# Mutational analysis of a nanobody against a bacterial sorting domain protein

The surface covered by this nanobody consists of several β-strands and their adjoining loops, where exposed aromatic and aliphatic side chains lie beside lysine and arginine. It belongs to a secretion system C-terminal sorting domain-containing protein from *Salinivirga cyanobacteriivorans*, of which the sequence below may be one domain.

Target sequence: MKGKIAVNPATSVPSEPTFDFTIYPNPAPRGYVTVAVPHTDGQNKVLKLYNALGQIMRTETFSSEAITVNTGLSAGAYFITVRSGEFMRSRKLEIFR

Starting nanobody (VHH, 122 residues): QVQLQESGGGLVQAGGSLRLSCAVSGSFARIMLTDWYRQAPGKQRELVASLPIDGDTNYADSVKGRFTITRDNAKNTVYLQMNSLKPEDTAVYYCHASILVSLDTLEFYEYWGQGTQVTVSS

Computed backbone of the complex, before any changes:
């Protein structure tokens, strides 16, 4: 399973945001994942993790460039958002057994 | 398959108000996150407001207290109410959404609208 960026083919494409983050491992074993947000050391960041029903499973705040989260979650697909100040991005997390 | 269409832009005098709309149409399971971005000429695109599915909204400091993001789930439409507009708010405003397109495949995609021009005259 993978996330894709799709744009409306009938319209112009806006510039890509400069803010991004990575999740590893992804897909993940059950235990934990690391979320890395390069070039953001010292900035207050908020991570939220949602299940496919849109329910919040976890909220974390951090200021380092990376955080390791012990998810404790069942196998499935999850949606992660990370906000840093005026920046926001989202990515899929897959957990397997 | 999924389209985002903005409307409501235009020319307004400083101190005025506009409401932008972003209609999400097509085949999808769930809207996980909707955002408004803006881009002024010669500037980088910036996040203006975000509305995750849990309803915990966030705003850029430059618009906080003046702009409000909301969603009408029955119409799959996101709004940006813009009050006390300043010339510095002049930009093309873009709707962005992260959407779960299928419960069967569990695929999340990001979508952008075409943009709507907002011009605030002094």
């Amino acid at each position: 399973m993978k996330g894709k960026i799709a744009v409306n083919p009938a319209t112009s494409v806006p510039s890509e945001p400069t803010f991004d983050f990575t999740i590893y491992p992804n897909p993940a074993p059950r235990g934990y994942v690391t979320v890395a947000v390069p070039h953001t050391d010292g900035q207050n960041k908020v991570l939220k993790l949602y299940n496919a029903l849109g329910q919040i499973m976890r909220t974390e705040t951090f200021s380092s460039e990376a955080i390791t989260v012990n998810t404790g979650l069942s196998a499935g697909a999850y949606f992660i958002t990370v906000r840093s100040g005026e920046f926001m991005r989202s990515r899929k997390l897959e957990i397997f057994r | 398959q999924v389209q985002l269409q903005e409307s409501g832009g235009g020319l307004v005098q400083a101190g005025g108000s506009l409401r932008l709309s972003c209609a999400v149409s097509g085949s999808f399971a769930r809207i996980m996150l909707t955002d408004w971005y803006r881009q002024a000429p010669g500037k980088q695109r910036e996040l203006v407001a975000s509305l995750p599915i849990d309803g915990d909204t966030n705003y850029a400091d430059s618009v906080k207290g003046r702009f409000t993001i909301t969603r009408d789930n029955a119409k799959n439409t996101v709004y940006l109410q813009m009050n006390s507009l300043k010339p510095e708010d002049t930009a093309v405003y873009y709707c962005h959404a992260s959407i779960l397109v299928s419960l069967d495949t569990l695929e999340f995609y990001e979508y952008w609208g075409q943009g709507t021009q907002v011009t605030v005259s002094s």

Numbering is sequential along each chain and follows no antibody scheme. Initially, the binder's CDR1 lies over target Tyr50, Phe79 and the Ala52–Gly54 loop, CDR2 meets Lys48 and Arg83, and CDR3 reaches Ala77, Ser90, Lys92 and the target's N-terminal segment. All structures and effects on binding are computed predictions, not measurements. Each trial mutates the best sequence so far, called the working design, and is compared with it.

## 1. p.Met32Phe and p.Tyr109Ala

Met32 in CDR1 rests against target Tyr50, Gly54 and Phe79, while Tyr109 in CDR3 touches target Lys4. The sequence containing p.Met32Phe and p.Tyr109Ala is predicted to bind more tightly and becomes the working design. The pose shifts, Phe32 adds target Asn51 and Ala52 to the methionine's partners, and Ala109 makes no lasting contact. The ring plausibly fills the space between the loop and the target's aromatics, although the two mutations are not separated here.

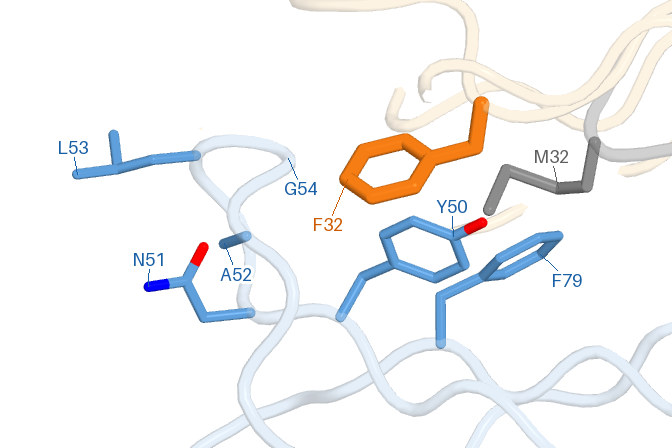
Binder p.Met32Phe, with the old side chain in gray, the new one in orange, and target residues including Tyr50, Ala52 and Phe79 in blue. In every panel, a dashed line is a polar contact in that particular model; only those that persist from model to model count as bonds in the text.

## 2. p.Phe32Trp and p.Tyr111Leu

This trial enlarges the ring lying against target Tyr50, Phe79 and the loop, and replaces Tyr111 in CDR3, which now has no stable partner. The p.Phe32Trp, p.Tyr111Leu variant should bind far less tightly than the working design. No reliable placement of the binder emerges. The indole may be too large for the site, but the loss of Tyr111 could also contribute.

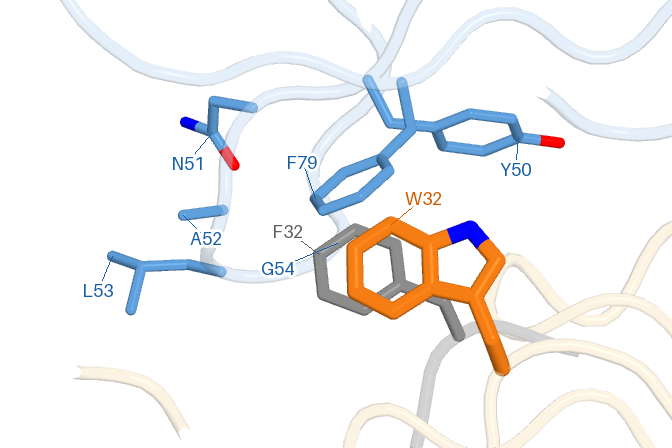
Binder p.Phe32Trp beside target Tyr50, Gly54 and Phe79.

## 3. p.Phe32Leu

Phe32, which touches target Tyr50, Asn51, Ala52, Gly54 and Phe79, is now mutated alone. In terms of predicted binding, p.Phe32Leu makes the binder far inferior to the working design. The binder moves, and Leu32 retains only target Phe79. Hydrophobicity alone seems insufficient: a short, branched side chain probably cannot span the patch as a flat ring does.

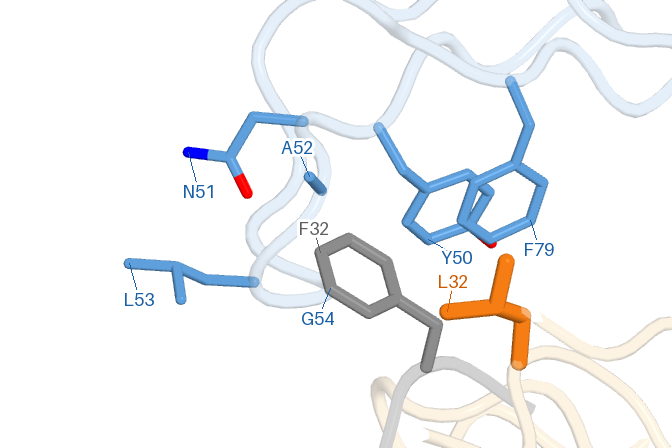
Binder p.Phe32Leu with target Tyr50 to Gly54 and Phe79.

## 4. p.Asn58Arg and p.Ser98Phe

Asn58 in CDR2 touches target Arg83 and Glu86, hydrogen-bonding to the latter's backbone. Ser98 in CDR3 adjoins target Phe79 and hydrogen-bonds to Ser90. With p.Asn58Arg and p.Ser98Phe present, the binder's hold is expected to loosen greatly.

In the altered pose, Arg58 sits beside target Arg83, Phe98 touches Phe79 and Ser90 without the hydrogen bond, and binder Leu47 leaves target Met88. Charge repulsion and lost hydrogen bonds are both plausible causes.

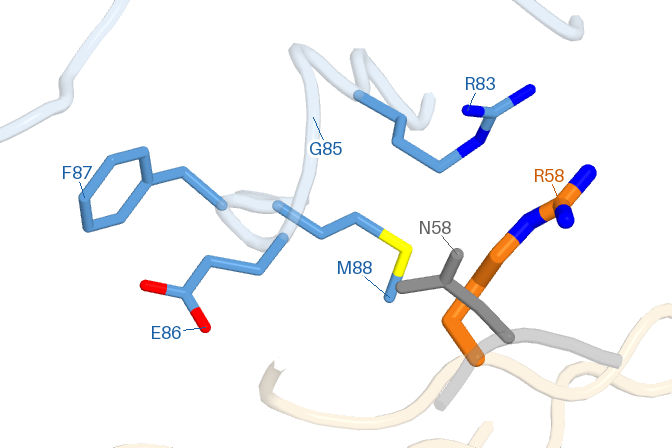
Binder p.Asn58Arg near target Arg83, Glu86 and Met88.

## 5. p.Leu106Glu

Leu106 in CDR3 lies against target Ala77. The sequence containing p.Leu106Glu is computed to bind more tightly and is carried forward. Glu106 keeps that contact and adds a hydrogen bond to the Ala77 backbone, while binder Phe108 also reaches Ala77. A carboxylate can accept a hydrogen bond from a strand's backbone, as a leucine side chain cannot, and this probably helps anchor CDR3.

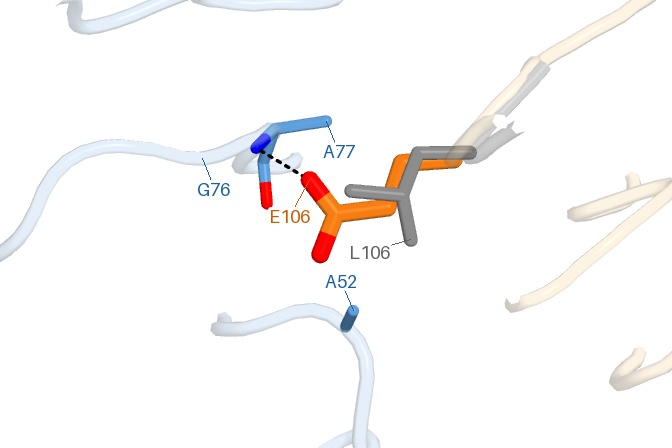
Binder p.Leu106Glu with target Ala52, Gly76 and Ala77, the old binder superposed on the new pose.

## 6. p.Tyr111Asn

Tyr111 in CDR3 has no persistent contact with the target. The p.Tyr111Asn variant should bind less tightly than the working design. Asn111 is equally unengaged, and binder Asp56 gains a backbone hydrogen bond to target Arg83, so the contacts do not explain the decline. The tyrosine may support the shape of CDR3.

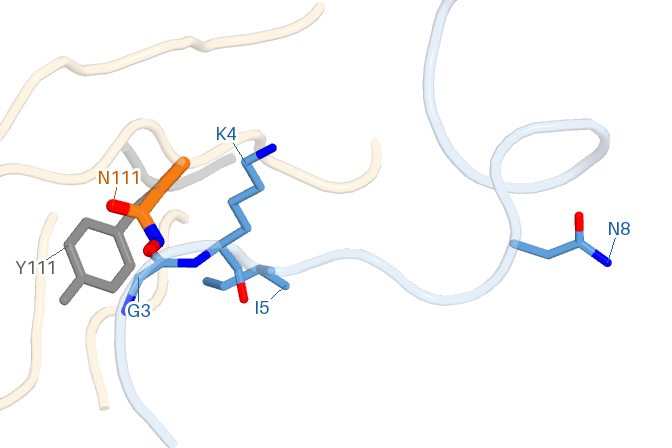
Binder p.Tyr111Asn with target Gly3, Lys4, Ile5 and Asn8.

## 7. p.Asp54Glu

Asp54 in CDR2 forms a salt bridge with target Lys48, hydrogen-bonds to Tyr50 and touches Ile56. For binding, p.Asp54Glu is predicted to leave the nanobody far inferior to the working design.

Glu54 makes backbone-mediated hydrogen bonds with target Tyr50 and Ile56, but both it and binder Asp56 lose the pairing with Lys48. Gains elsewhere, including a salt bridge from binder Glu110 to target Arg89, apparently do not compensate. The charge is unchanged, so the extra methylene probably carries the carboxylate out of position.

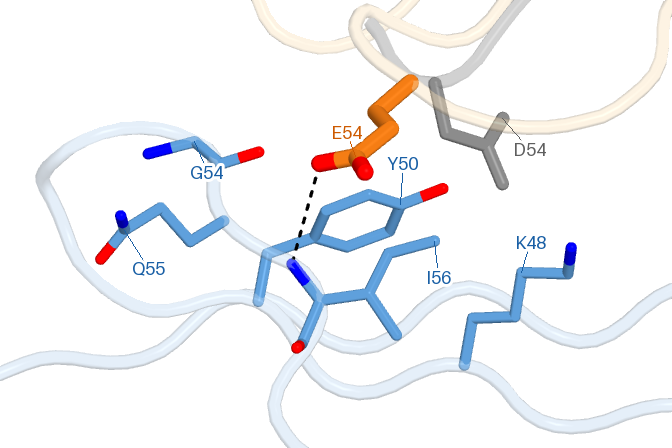
Binder p.Asp54Glu beside target Lys48, Tyr50 and Ile56.

## 8. p.Phe32Met and p.Ser98Asp

Binder Phe32 spans target Tyr50, Phe79 and the neighbouring loop, and Ser98 meets target Phe79 and Ser90. Provided p.Phe32Met and p.Ser98Asp are present, the modelled hold loosens. Met32 gives up target Asn51 and Ala52, whereas Asp98 preserves the serine's contacts. Reduced coverage of the loop would agree with trial 1, though a charge next to Phe79 may carry its own cost.

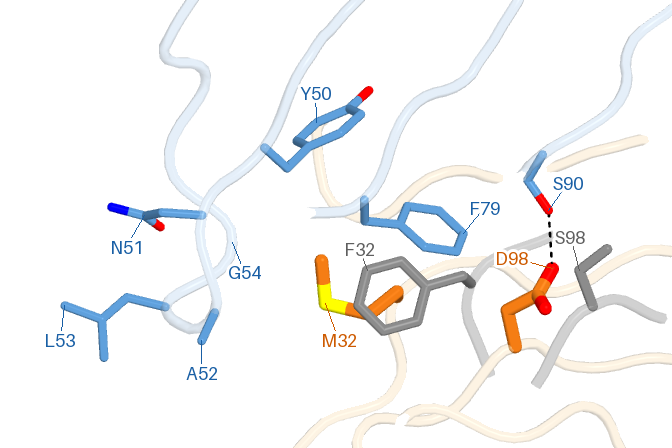
Binder p.Phe32Met and p.Ser98Asp with target Tyr50, Ala52, Phe79 and Ser90.

## 9. p.Arg30Met and p.Ala109Ser

Arg30 in CDR1 hydrogen-bonds to the backbone of target Ala52 and leans on Leu53; Ala109 in CDR3 has no regular partner. The sequence containing p.Arg30Met and p.Ala109Ser is predicted to bind much more loosely.

Met30 keeps only Leu53, and Ser109 remains unengaged. Binder Leu33 gains target Met88, while framework Asp61 loses its backbone hydrogen bond to target Glu86. Position 30 is the likelier cause because it touches the target, but this trial does not isolate it.

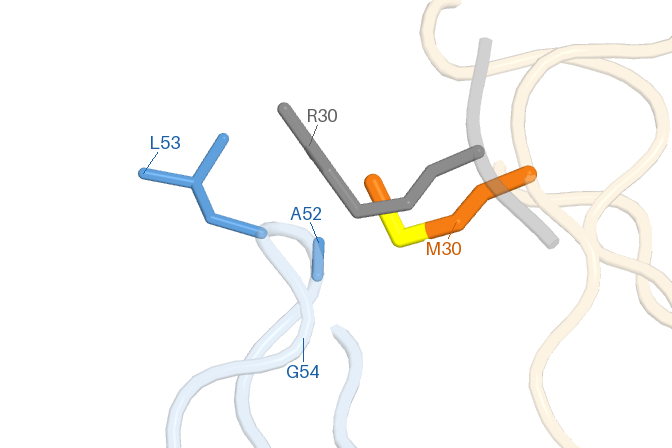
Binder p.Arg30Met at target Ala52, Leu53 and Gly54.

## 10. p.Phe108Met

Phe108 in CDR3 sits among target Ala77, Tyr78, Phe79 and Lys92. The p.Phe108Met variant should bind far less tightly than the working design. Met108 touches the same residues, and elsewhere some contacts form while binder Ile53 leaves target Gly54, so contacts alone explain little. A rigid ring may fit these aromatics and the lysine's aliphatic stem better than a flexible thioether.

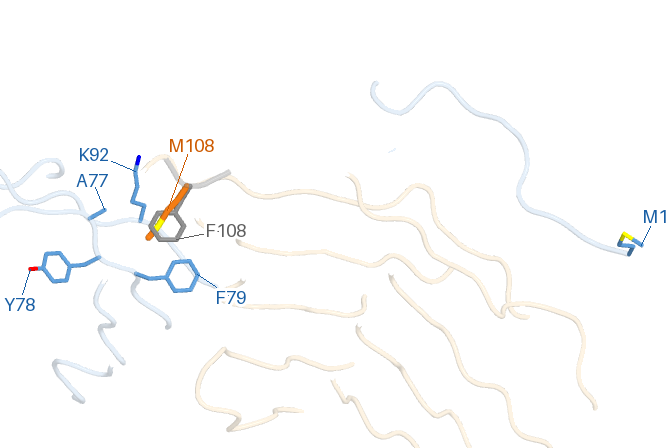
Binder p.Phe108Met among target Ala77, Tyr78, Phe79 and Lys92.

## 11. p.Leu100Met

Leu100 in CDR3 touches target Ala52. In terms of computed binding, p.Leu100Met makes the binder inferior to the working design. Met100 still reaches Ala52, but the pose changes and binder Asp61 no longer rests against target Glu86. The more compact leucine may seat the binder better against this small residue.

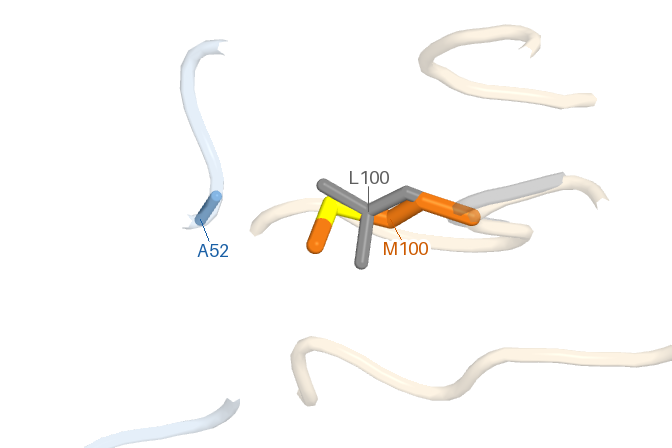
Binder p.Leu100Met next to target Ala52.

## 12. p.Leu33Gly and p.Glu106Asp

Leu33 in CDR1 contacts target Phe79, and Glu106 in CDR3 bonds to the backbone of target Ala77. With p.Leu33Gly and p.Glu106Asp present, the hold is expected to loosen sharply. The complex cannot be modelled with confidence. Glycine removes a hydrophobic side chain and frees the backbone, while aspartate may fall short of Ala77; either could be responsible.

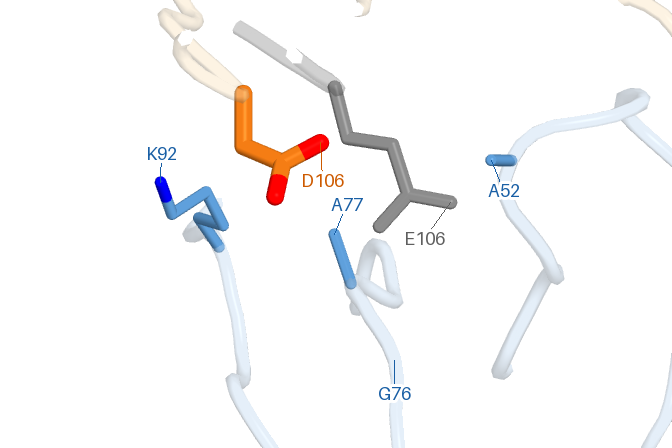
Binder p.Glu106Asp with target Gly76, Ala77 and Lys92.

## 13. p.Arg30Ser and p.Tyr59Phe

Binder Arg30 engages target Ala52 and Leu53, whereas Tyr59 in CDR2 only grazes target Glu86. The sequence containing p.Arg30Ser and p.Tyr59Phe is predicted to bind about as tightly as the working design, which is retained.

Ser30 has no consistent contact, and Phe59 stays marginal. Binder Leu103 and Glu106 now reach target Ala52, perhaps compensating. The arginine's hydrogen bond thus appears dispensable, at least in this combination.

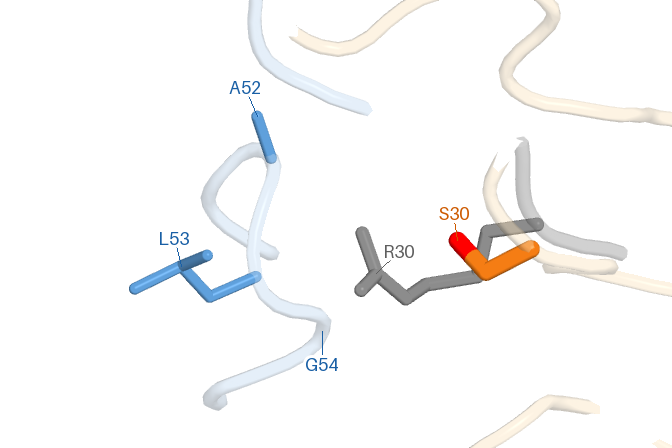
Binder p.Arg30Ser beside target Ala52, Leu53 and Gly54.

## 14. p.Asp54Glu and p.Leu100Lys

Binder Asp54 engages target Lys48, Tyr50 and Ile56, and Leu100 covers target Ala52. The p.Asp54Glu, p.Leu100Lys variant should bind much less tightly than the working design. Its position on the target is too uncertain to assign contacts. Given trial 7, Glu54 could account for the loss, and a charge at a nonpolar contact may add to it.

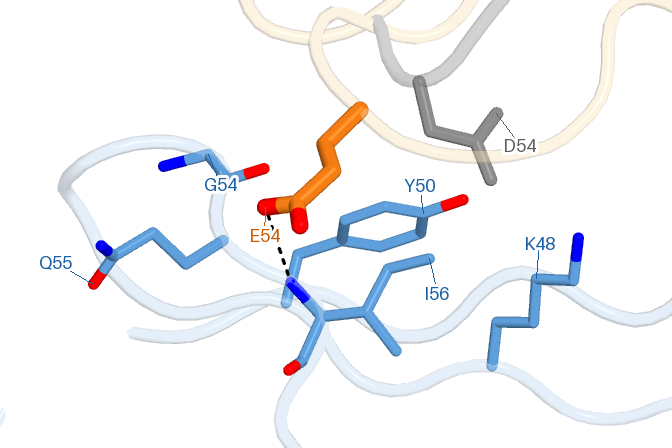
Binder p.Asp54Glu with target Lys48, Tyr50, Gln55 and Ile56.

## 15. p.Arg30Met

Binder Arg30, the partner of target Ala52 and Leu53, is here mutated alone. In predicted binding, p.Arg30Met makes the nanobody far inferior to the working design.

Met30 touches both residues without the hydrogen bond. Binder Phe32 loses target Asn51 and Gly54, and Leu33 exchanges target Phe79 for Met88. Since serine is tolerated in trial 13, the missing bond is an unlikely full explanation. Methionine more probably disturbs how the rest of CDR1 sits.

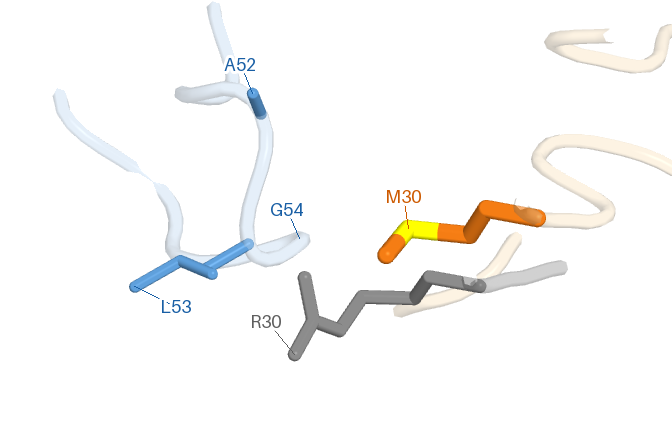
Binder p.Arg30Met with the target's Ala52–Gly54 loop.

## 16. p.Pro52Glu and p.Ser98His

Pro52 in CDR2 touches target Met88, and Ser98 in CDR3 meets target Phe79 and Ser90. Provided p.Pro52Glu and p.Ser98His are present, the hold is predicted to tighten, and both enter the working design.

Glu52 keeps Met88, forms a salt bridge with target Lys48 and hydrogen-bonds to Tyr50 and Thr81. His98 lies against Phe79 and Ser90 and, unlike phenylalanine, preserves the Ser90 hydrogen bond. Binder Asn58 and Glu106 gain hydrogen bonds with target Gly85 and Lys92, respectively, while Phe108 loses target Ala77. The polar network around Glu52 is an attractive explanation, but either mutation may contribute.

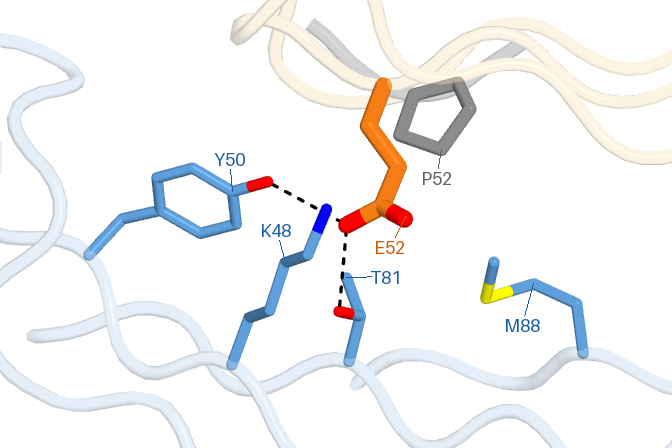
Binder p.Pro52Glu among target Lys48, Tyr50, Thr81 and Met88.

## 17. p.Asp56Glu

Asp56 in CDR2 forms salt bridges with target Lys48 and Arg83. The p.Asp56Glu variant should bind about as well as the working design and is not adopted. Glu56 keeps Lys48 but loses Arg83, which suggests that the latter pairing adds little and that length matters less here than at position 54.

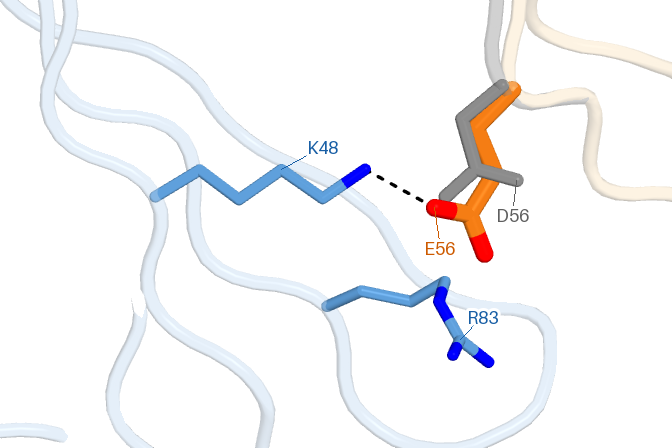
Binder p.Asp56Glu with target Lys48 and Arg83.

## The resulting design and the target's preferences

The best design is that of trial 16, carrying p.Met32Phe, p.Pro52Glu, p.Ser98His, p.Leu106Glu and p.Tyr109Ala. It is predicted to bind far better than the starting nanobody, and its interface is modelled with confidence.

Final sequence: QVQLQESGGGLVQAGGSLRLSCAVSGSFARIFLTDWYRQAPGKQRELVASLEIDGDTNYADSVKGRFTITRDNAKNTVYLQMNSLKPEDTAVYYCHAHILVSLDTEEFAEYWGQGTQVTVSS

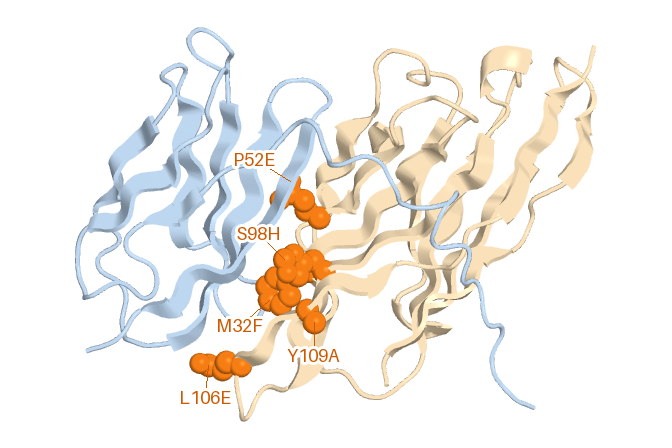
The whole final complex, with the target in pale blue, the binder in pale orange and side chains that differ from the start as orange spheres.

The predictions favor hydrophobic side chains of particular shapes around target Phe79 and the Ala52 loop. Single mutations support phenylalanine at binder positions 32 and 108 and leucine at 100. Leu33 and a hydrogen-bonding residue at 98, here histidine, complete this patch, although their evidence comes only from paired mutations.

Around target Lys48, the predictions favor an acidic CDR2, with aspartate at 54, either acid at 56 and, subject to the same caution about pairs, glutamate at 52. In CDR3 they favor glutamate at 106, where it can reach the backbone of target Ala77.

They disfavor methionine at binder positions 30, 100 and 108, leucine at 32, glutamate at 54 and asparagine at 111, even though that last position makes no lasting contact. Tryptophan at 32, glycine at 33 and arginine at 58, facing target Arg83, are also suspect, but none is tested alone.